# Changing a nanobody against a bacterial nuclear transport factor 2 family protein

The target, a bacterial nuclear transport factor 2 family protein: MGIAENKQVVSGFIDALSSGNLKALDAALAEDATWWLPGSLPVSGTHRGKKGIFEGFLAKAGPLFQPGSLAIEVRNTIAEGDCVAVEWIARGKTVKGKPYENYYHIMFEVKNGKVQTVREYVDTLYAKEVLFS

The starting nanobody, numbered sequentially along its chain: QVQLVESGGGLVQAGGSLRLSCAASGYTDSILAMGWFRQAPGKEREGVAAMDFIFGKTLYADSVKGRFTISRDKGKNTVYLQMDSLKPEDTATYYCAADSLVNNEWDFDQWGQGTQVTVSS

The two are predicted to dock like this:
């Protein structure tokens, strides 16, 4: 697939995340997709397959935010080959009522029109203090 | 395998309120959504309210919008249905349901045994 098509796949995935469209999110992922986060957060490490991603990561992280409060502002998207790199800001409110604003750089790999890998680089110290404490 | 147990049903006057609870046990890490369905005698089971466990998005049947509220206890695998401004036509057996697959909005794969709600005029 070309770079423009890979950008559209990733853009659709981000739209599904931002709108809370669980069905669209599932449809965009490869069956053996991986989602990785660095550091020592409770959700850090590699989450493998759709079951690992949904049960091990999304179902653990999602409920830490007040429903509907999290908004994603994409700042830049660049692509080469199968890779799409996205810079975004996520803003919202935690279930404890704290404001949340964090800065992300995510490397996506796209294969066969699906998101194959997600490597999510984020300020893990801020996330630990605001989201996981 | 997940077990679902409803409670909080009973008899209430029209205009009153009830709060249903559904406690999930077993392999609850597999639960991605929970919801409430109801069935009156001689009628088909219908969806009432649902909530996904990732984004917290809610879905309501048109007949209950503004009167019923689904919510979740974060510290427990328990969902609630707050039913306000109850009408005789809300009389039904209410079933808790859970979904371990990413499915259509009203397509759930695990079910409780039900609790009776009776609204008297």
């Amino acid at each position: 697939m070309g770079i423009a098509e890979n950008k559209q796949v990733v853009s659709g995935f981000i739209d599904a995340l931002s709108s809370g469209n669980l069905k669209a999110l599932d449809a965009a992922l490869a069956e053996d997709a991986t989602w990785w986060l660095p550091g020592s957060l409770p959700v850090s490490g590699t989450h493998r397959g759709k079951k690992g991603i949904f049960e091990g990561f999304l179902a653990k992280a999602g409920p830490l935010f007040q429903p509907g409060s999290l908004a994603i502002e994409v700042r830049n998207t660049i692509a080469e080959g199968d890779c799409v790199a996205v810079e975004w800001i996520a803003r919202g409110k935690t279930v404890k009522g704290k404001p949340y604003e964090n800065y992300y750089h995510i490397m996506f790999e796209v294969k066969n029109g699906k998101v194959q890998t997600v490597r999510e680089y984020v300020d893990t110290l801020y996330a630990k203090e605001v989201l996981f404490s | 395998q997940v077990q679902l147990v409803e409670s909080g049903g009973g008899l209430v006057q029209a205009g009153g309120s009830l709060r249903l609870s559904c406690a999930a046990s077993g392999y609850t890490d597999s639960i991605l959504a929970m919801g409430w369905f109801r069935q009156a005698p001689g009628k088909e089971r219908e969806g009432v309210a649902a909530m996904d466990f990732i984004f917290g998005k809610t879905l309501y049947a048109d007949s209950v919008k503004g009167r019923f509220t689904i919510s979740r206890d974060k510290g427990k695998n328990t969902v609630y249905l707050q039913m306000d401004s109850l009408k005789p036509e809300d009389t039904a057996t209410y079933y808790c349901a859970a979904d371990s697959l990413v499915n259509n909005e009203w397509d759930f794969d695990q079910w409780g045994q039900g609790t009776q709600v009776t609204v008297s005029s």

All structures and binding outcomes here are computed predictions, not assay measurements.

Step 1. The starting design is the first template, and the change is F55D. In the binder's CDR2, F55 rests against target L17, G20, L22 and L25. The variant looks like a far worse binder in the prediction. The model cannot place it reliably, probably because a short, charged side chain cannot cover those leucines and is costly to bury among them.

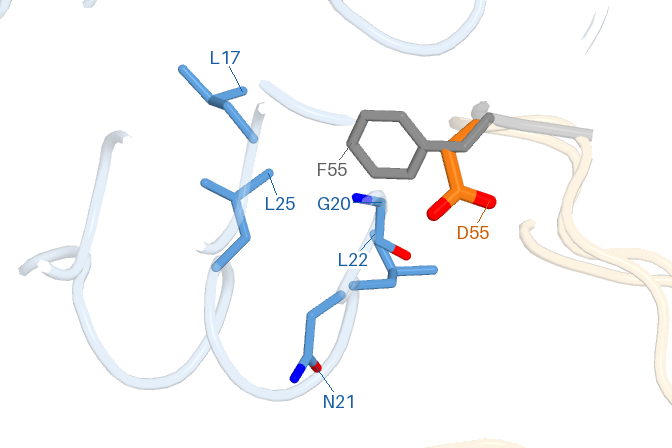
F55D is overlaid near target L17, G20, L22 and L25, with the old side chain gray, the new one orange and target residues blue. In every panel, a dashed line is a polar contact in that particular model; the text counts only contacts that most of the models share.

Step 2. The changes are Y27V+S30R+G56D. In CDR1, Y27 hydrogen-bonds to target E55 and S30 grazes it, while G56 in CDR2 brushes target P67. Together they yield a much looser predicted binder, with no dependable pose. Valine cannot make the tyrosine's hydrogen bond, and aspartate restricts a backbone that glycine left flexible, but the three effects cannot be separated here.

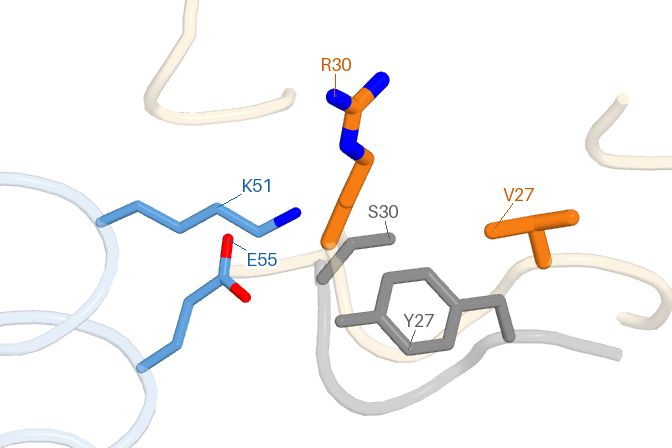
S30R and Y27V are shown with target K51 and E55.

Step 3. Next comes D52N+I54V+V102S. Binder D52 lightly touches target G20 and L22, I54 lies against target F54, L58 and A59, and V102 in CDR3 meets target L22, D26 and F54. This variant is predicted to lower affinity. The pose shifts: N52 hydrogen-bonds to the target's G20 backbone and leans on L22, V54 contacts L22, L58 and A59, and S102 has no steady partner. Lost nonpolar packing around target F54 may outweigh the new bond.

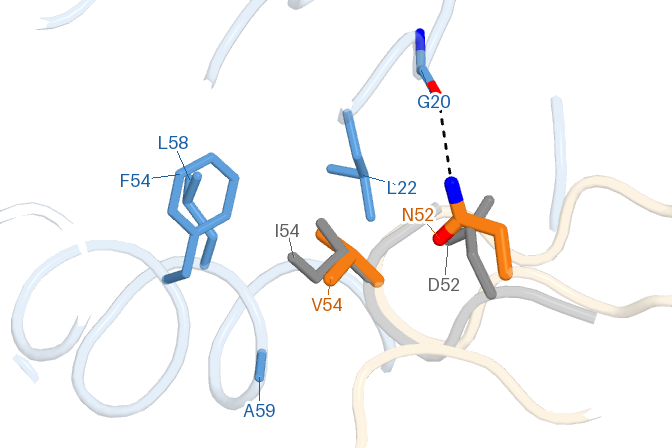
I54V and D52N appear with target G20, L22, F54, L58 and A59.

Step 4. S30R now comes alone, replacing the serine that grazes target E55. Think of it as a downgrade to predicted binding. R30 lies against E55 without forming a salt bridge, and the contacts do not explain the loss. The drop is smaller than in step 2, suggesting that Y27V or G56D added to the damage there.

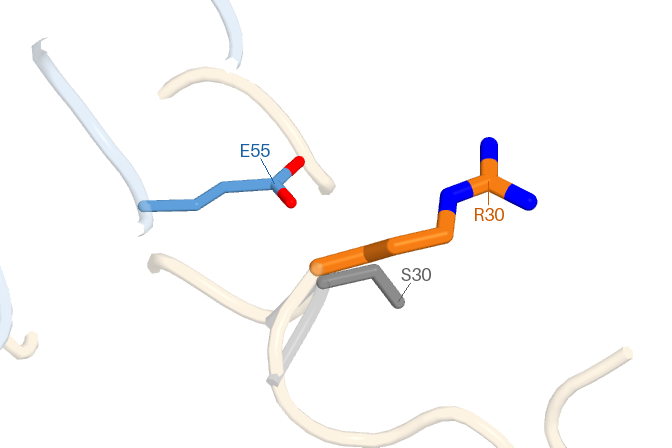
S30R is shown beside target E55.

Step 5. I54G removes the CDR2 side chain that sits against target F54, L58 and A59. By the model's estimate, the variant probably binds far less strongly. No reliable pose emerges. Glycine likely leaves this hydrophobic patch unfilled and may also loosen the loop carrying binder F55.

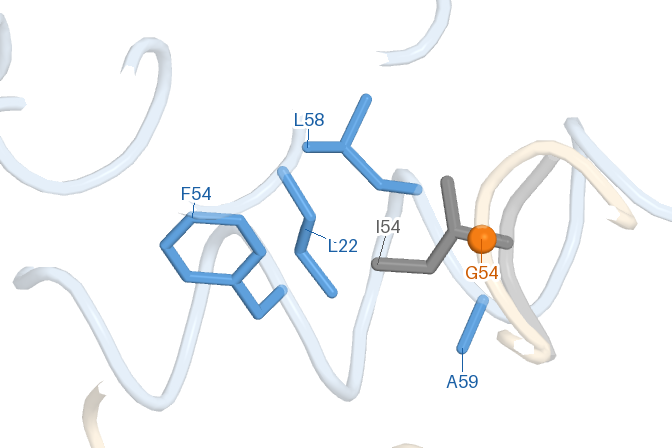
I54G is overlaid near target L22, F54, L58 and A59.

Step 6. I54W puts a large ring system at the same position, facing target F54, L58 and A59. Predicted binding goes sharply down. Again the binder has no trustworthy placement. Tryptophan is hydrophobic but presumably too bulky, so together with step 5 this suggests a site with room for a medium-sized side chain.

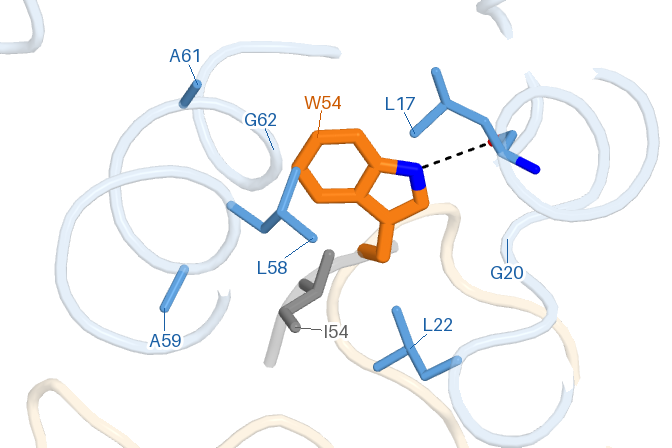
I54W appears among target L17, G20, L22, L58, A59, A61 and G62.

Step 7. The changes are D29Y+S30N+F55H. Binder D29 and S30 only skim target E55, whereas F55 covers target L17, G20, L22 and L25. The variant looks like a much worse predicted binder, and its pose is uncertain. Histidine keeps a ring but is more polar than phenylalanine, which could suit the leucines poorly. The CDR1 changes may also contribute.

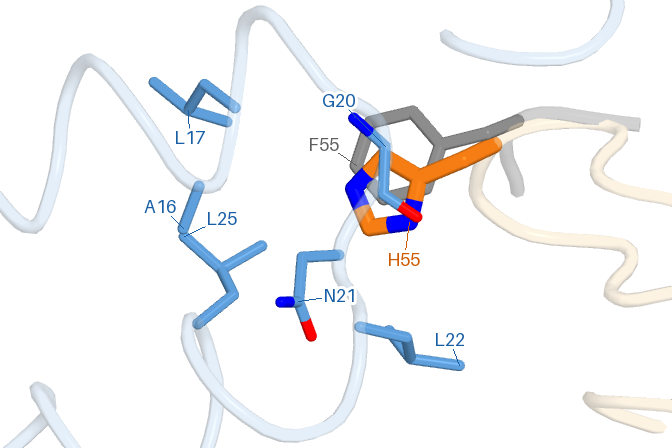
F55H is overlaid near target A16, L17, G20, L22 and L25.

Step 8. S30H+F55L+G56T replaces the binder's light contacts with target E55 and P67, along with the ring on the leucine patch. Applied to the template, it yields a far looser binder in the model, which finds no convincing pose. Leucine preserves hydrophobicity but lacks the flat aromatic face, and threonine may strain the loop at position 56. Neither can be blamed individually.

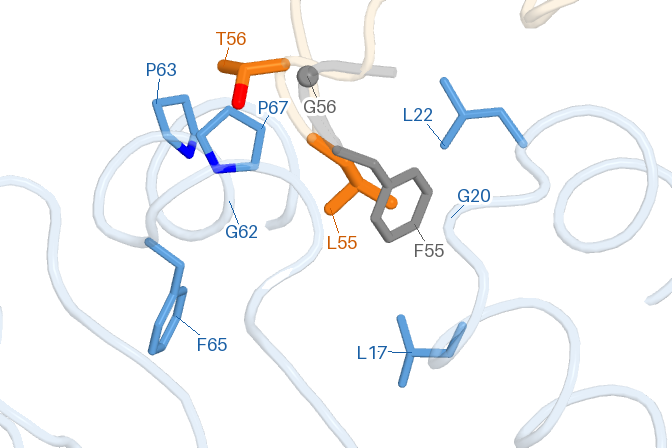
F55L and G56T are shown with target L17, G20, L22, G62, P63, F65 and P67.

Step 9. In D29Q+L32Q+N104S, the main contact at stake is CDR1 L32 against target F54. Binder D29 and N104 just reach target E55 and K23, respectively. The variant is predicted to be affinity-lowering. Q29 and S104 keep those faint contacts, while Q32 only brushes target L22, F54, E55 and A59. Binder Y27 gains packing on target K51, and L101 on target F54, but this may not repay the loss of leucine against the aromatic ring.

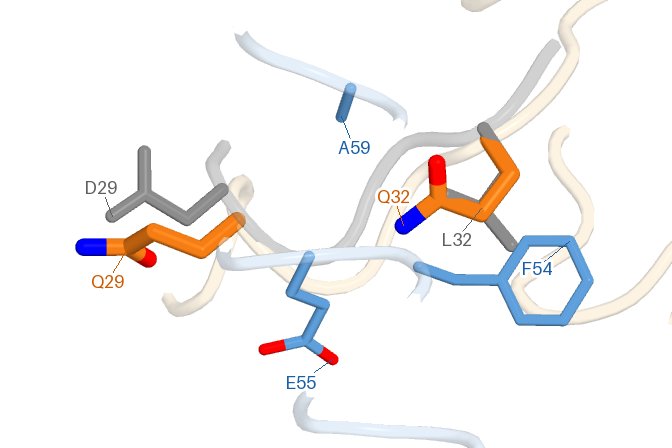
L32Q and D29Q appear with target F54, E55 and A59.

Step 10. The changes are L32V+D52I+V102K. Binder L32 and V102 both meet target F54, with V102 also against L22 and D26, and binder D52 skims target G20 and L22. Think of this set as a large downgrade to modelled binding. No pose is dependable. Lysine might seem a match for target D26, but it brings charge to a largely nonpolar spot, while the shorter V32 may fall short of F54. The role of D52I is unresolved.

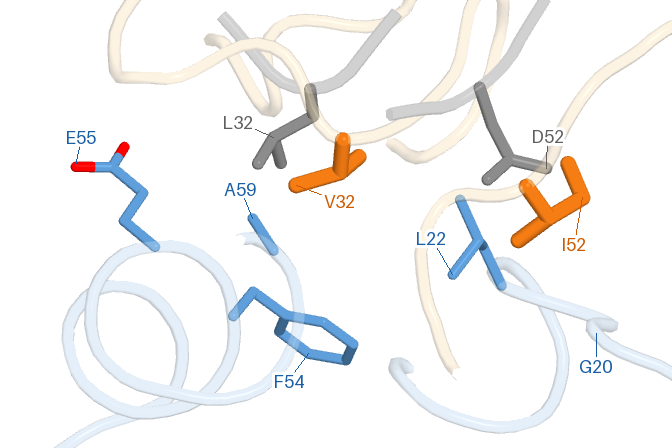
L32V and D52I are shown with target G20, L22, F54, E55 and A59.

Step 11. A33G+L101G+N103G alters one CDR1 and two CDR3 residues, none in steady contact with the target. The prediction is that this variant probably binds less strongly. The glycines make no steady contacts either, so any explanation is indirect. They may make the loops more mobile and costlier to order on binding.

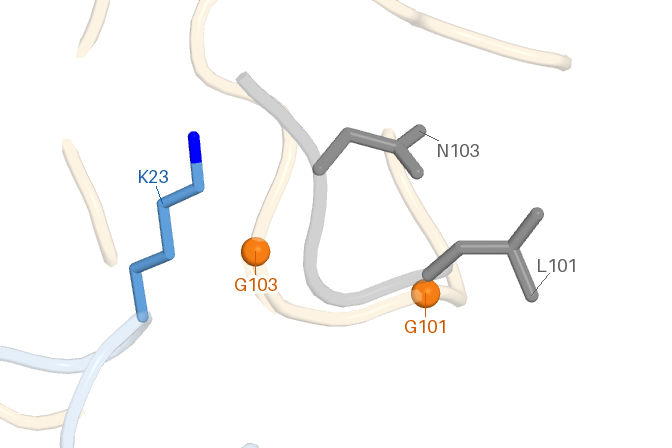
N103G and L101G appear with target K23.

Step 12. The changes are A33S+D99S+N104D. Binder A33 and D99 have no steady target partner, and N104 in CDR3 grazes target K23. Predicted binding goes up, and this variant becomes the template. D104 now sits against K23, while both serines remain without steady contacts. An acid beside lysine is a plausible source of the gain, though the serines could help by shaping the loops.

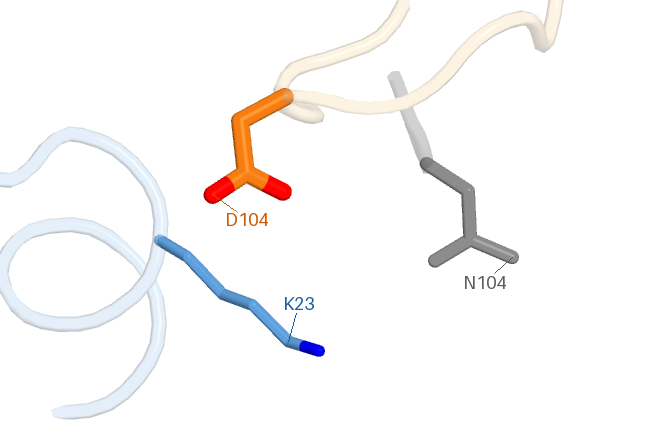
N104D is overlaid beside target K23.

Step 13. Next is I54W+G56Y+D104E. In the new template, I54 contacts target L22, F54, L58 and A59, G56 brushes target P67, and D104 meets target K23. The variant looks like a far worse predicted binder, with no reliable placement. I54W alone did as much in step 6, so this says little about tyrosine at 56 or a longer acid at 104.

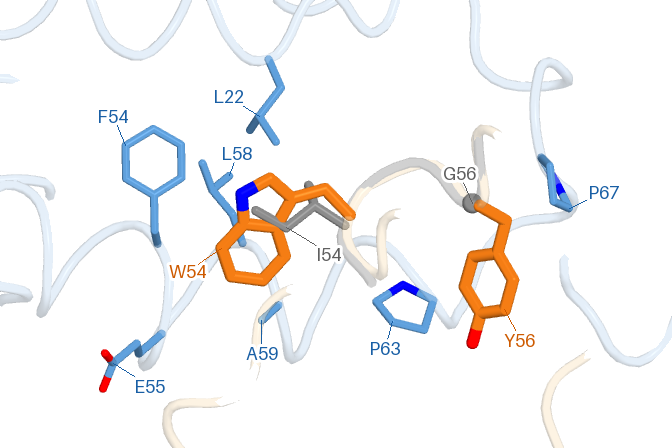
I54W and G56Y are overlaid near target L22, F54, E55, L58, A59, P63 and P67.

Step 14. D52E+F53V+F55V concentrates on CDR2. Here D52 rests on target L22, F53 skims target A59 and P63, and F55 covers the leucine patch. The set yields a looser predicted binder. E52 contacts target G20 and L22, and V53 meets A59. V55 leaves the leucines for target S19 and G20, and forms a backbone hydrogen bond with G68.

Elsewhere, binder Y27 gains a hydrogen bond to target E55, and M51 and R72 reach target P67. Binder I54 loses target A59, and K57 loses its bond to the target's S19 backbone. The scattered new contacts seem a poor exchange for these and the ring's packing.

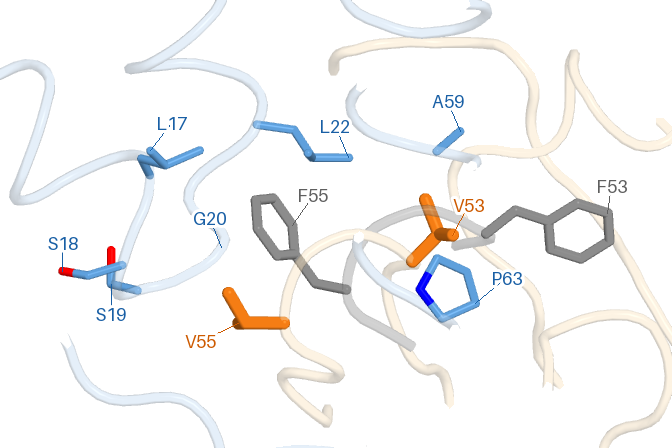
F55V and F53V are shown with target L17, S18, S19, G20, L22, A59 and P63.

Step 15. L101T changes a CDR3 residue with no steady target contact. The variant is predicted to enhance affinity and becomes the template. T101 has no steady contact either, but its neighbor V102 now also packs against target K23. Threonine may settle the loop in a more useful shape, which the glycines of step 11 might have been too flexible to hold.

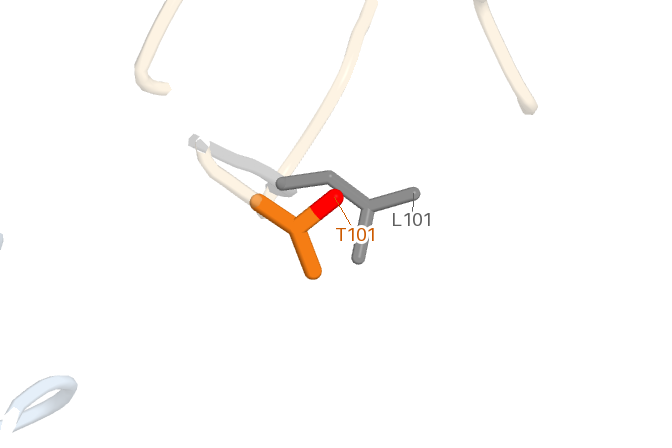
L101T is shown with no target residue close enough to draw.

Step 16. I54V shortens the side chain lying against target L22, F54, L58 and A59. Think of it as neutral for predicted binding, so the template keeps I54. Valine loses target F54 but retains the other contacts, apparently enough to fill the site. This points toward D52N or V102S as the cause of the loss in step 3, although that template was different.

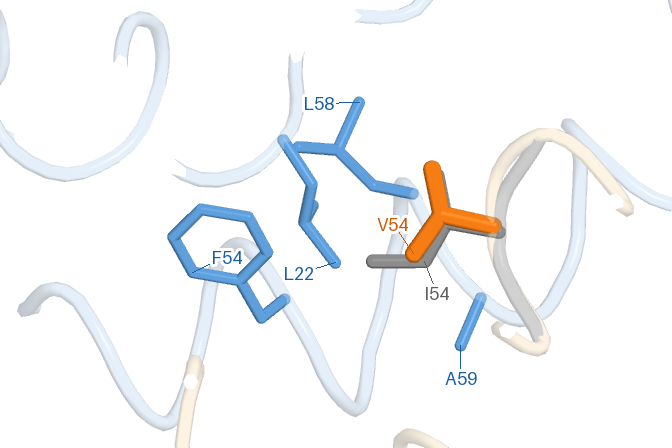
I54V appears with target L22, F54, L58 and A59.

Step 17. The changes are S30H+L32V+K57Y. Binder S30 skims target K51 and E55, L32 rests on target F54, and K57 in CDR2 hydrogen-bonds to the target's S19 backbone while lying against G20. In the model, the variant probably binds far less strongly, and it lacks a credible pose. Tyrosine may be unable to reproduce the lysine's bond, but S30H and L32V also appeared in earlier large losses, so the cause remains open.

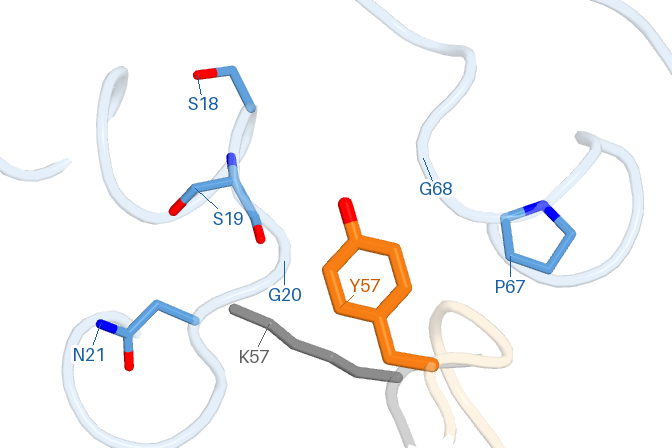
K57Y is shown with target S18, S19, G20, N21, P67 and G68.

The best design is the step 15 template, carrying A33S+D99S+L101T+N104D. It is predicted to bind far better than the start, and its interface is modelled with confidence.

Its sequence is: QVQLVESGGGLVQAGGSLRLSCAASGYTDSILSMGWFRQAPGKEREGVAAMDFIFGKTLYADSVKGRFTISRDKGKNTVYLQMDSLKPEDTATYYCAASSTVNDEWDFDQWGQGTQVTVSS

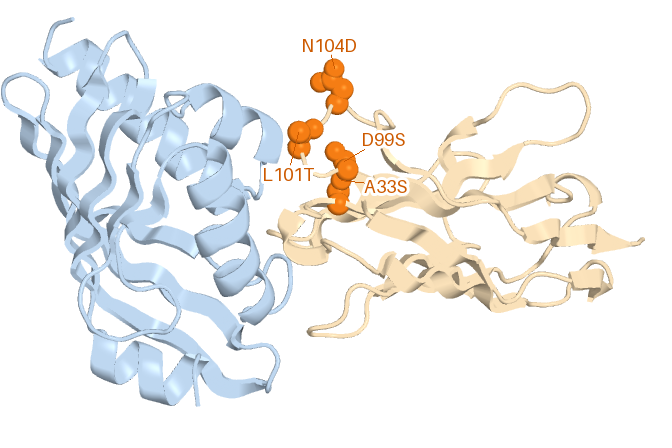
The whole final complex shows the target in pale blue and the binder in pale orange, with side chains that differ from the start as orange spheres.

The predictions favor a binder that covers the target's mostly helical hydrophobic surface with closely fitted side chains. Binder position 55 suits phenylalanine, against target L17, G20, L22 and L25. Position 54 suits isoleucine or valine, against target L22, L58 and A59. Binder L32 and V102 supply nonpolar packing on target F54, and D52 rests on target L22, though these three were only changed in combinations.

Around that core, the favored design has polar partners. Binder K57 hydrogen-bonds to the target's S19 backbone, D104 forms a salt bridge with target K23, and D29 forms another with target K60. Just off the interface, threonine is preferred to leucine at binder position 101.

The predictions argue against aspartate at binder position 55, glycine or tryptophan at 54, and arginine at 30. With less certainty, they also disfavor other replacements for F55, polar residues at 32 or 102, bulk at 56, and several added glycines in the loops.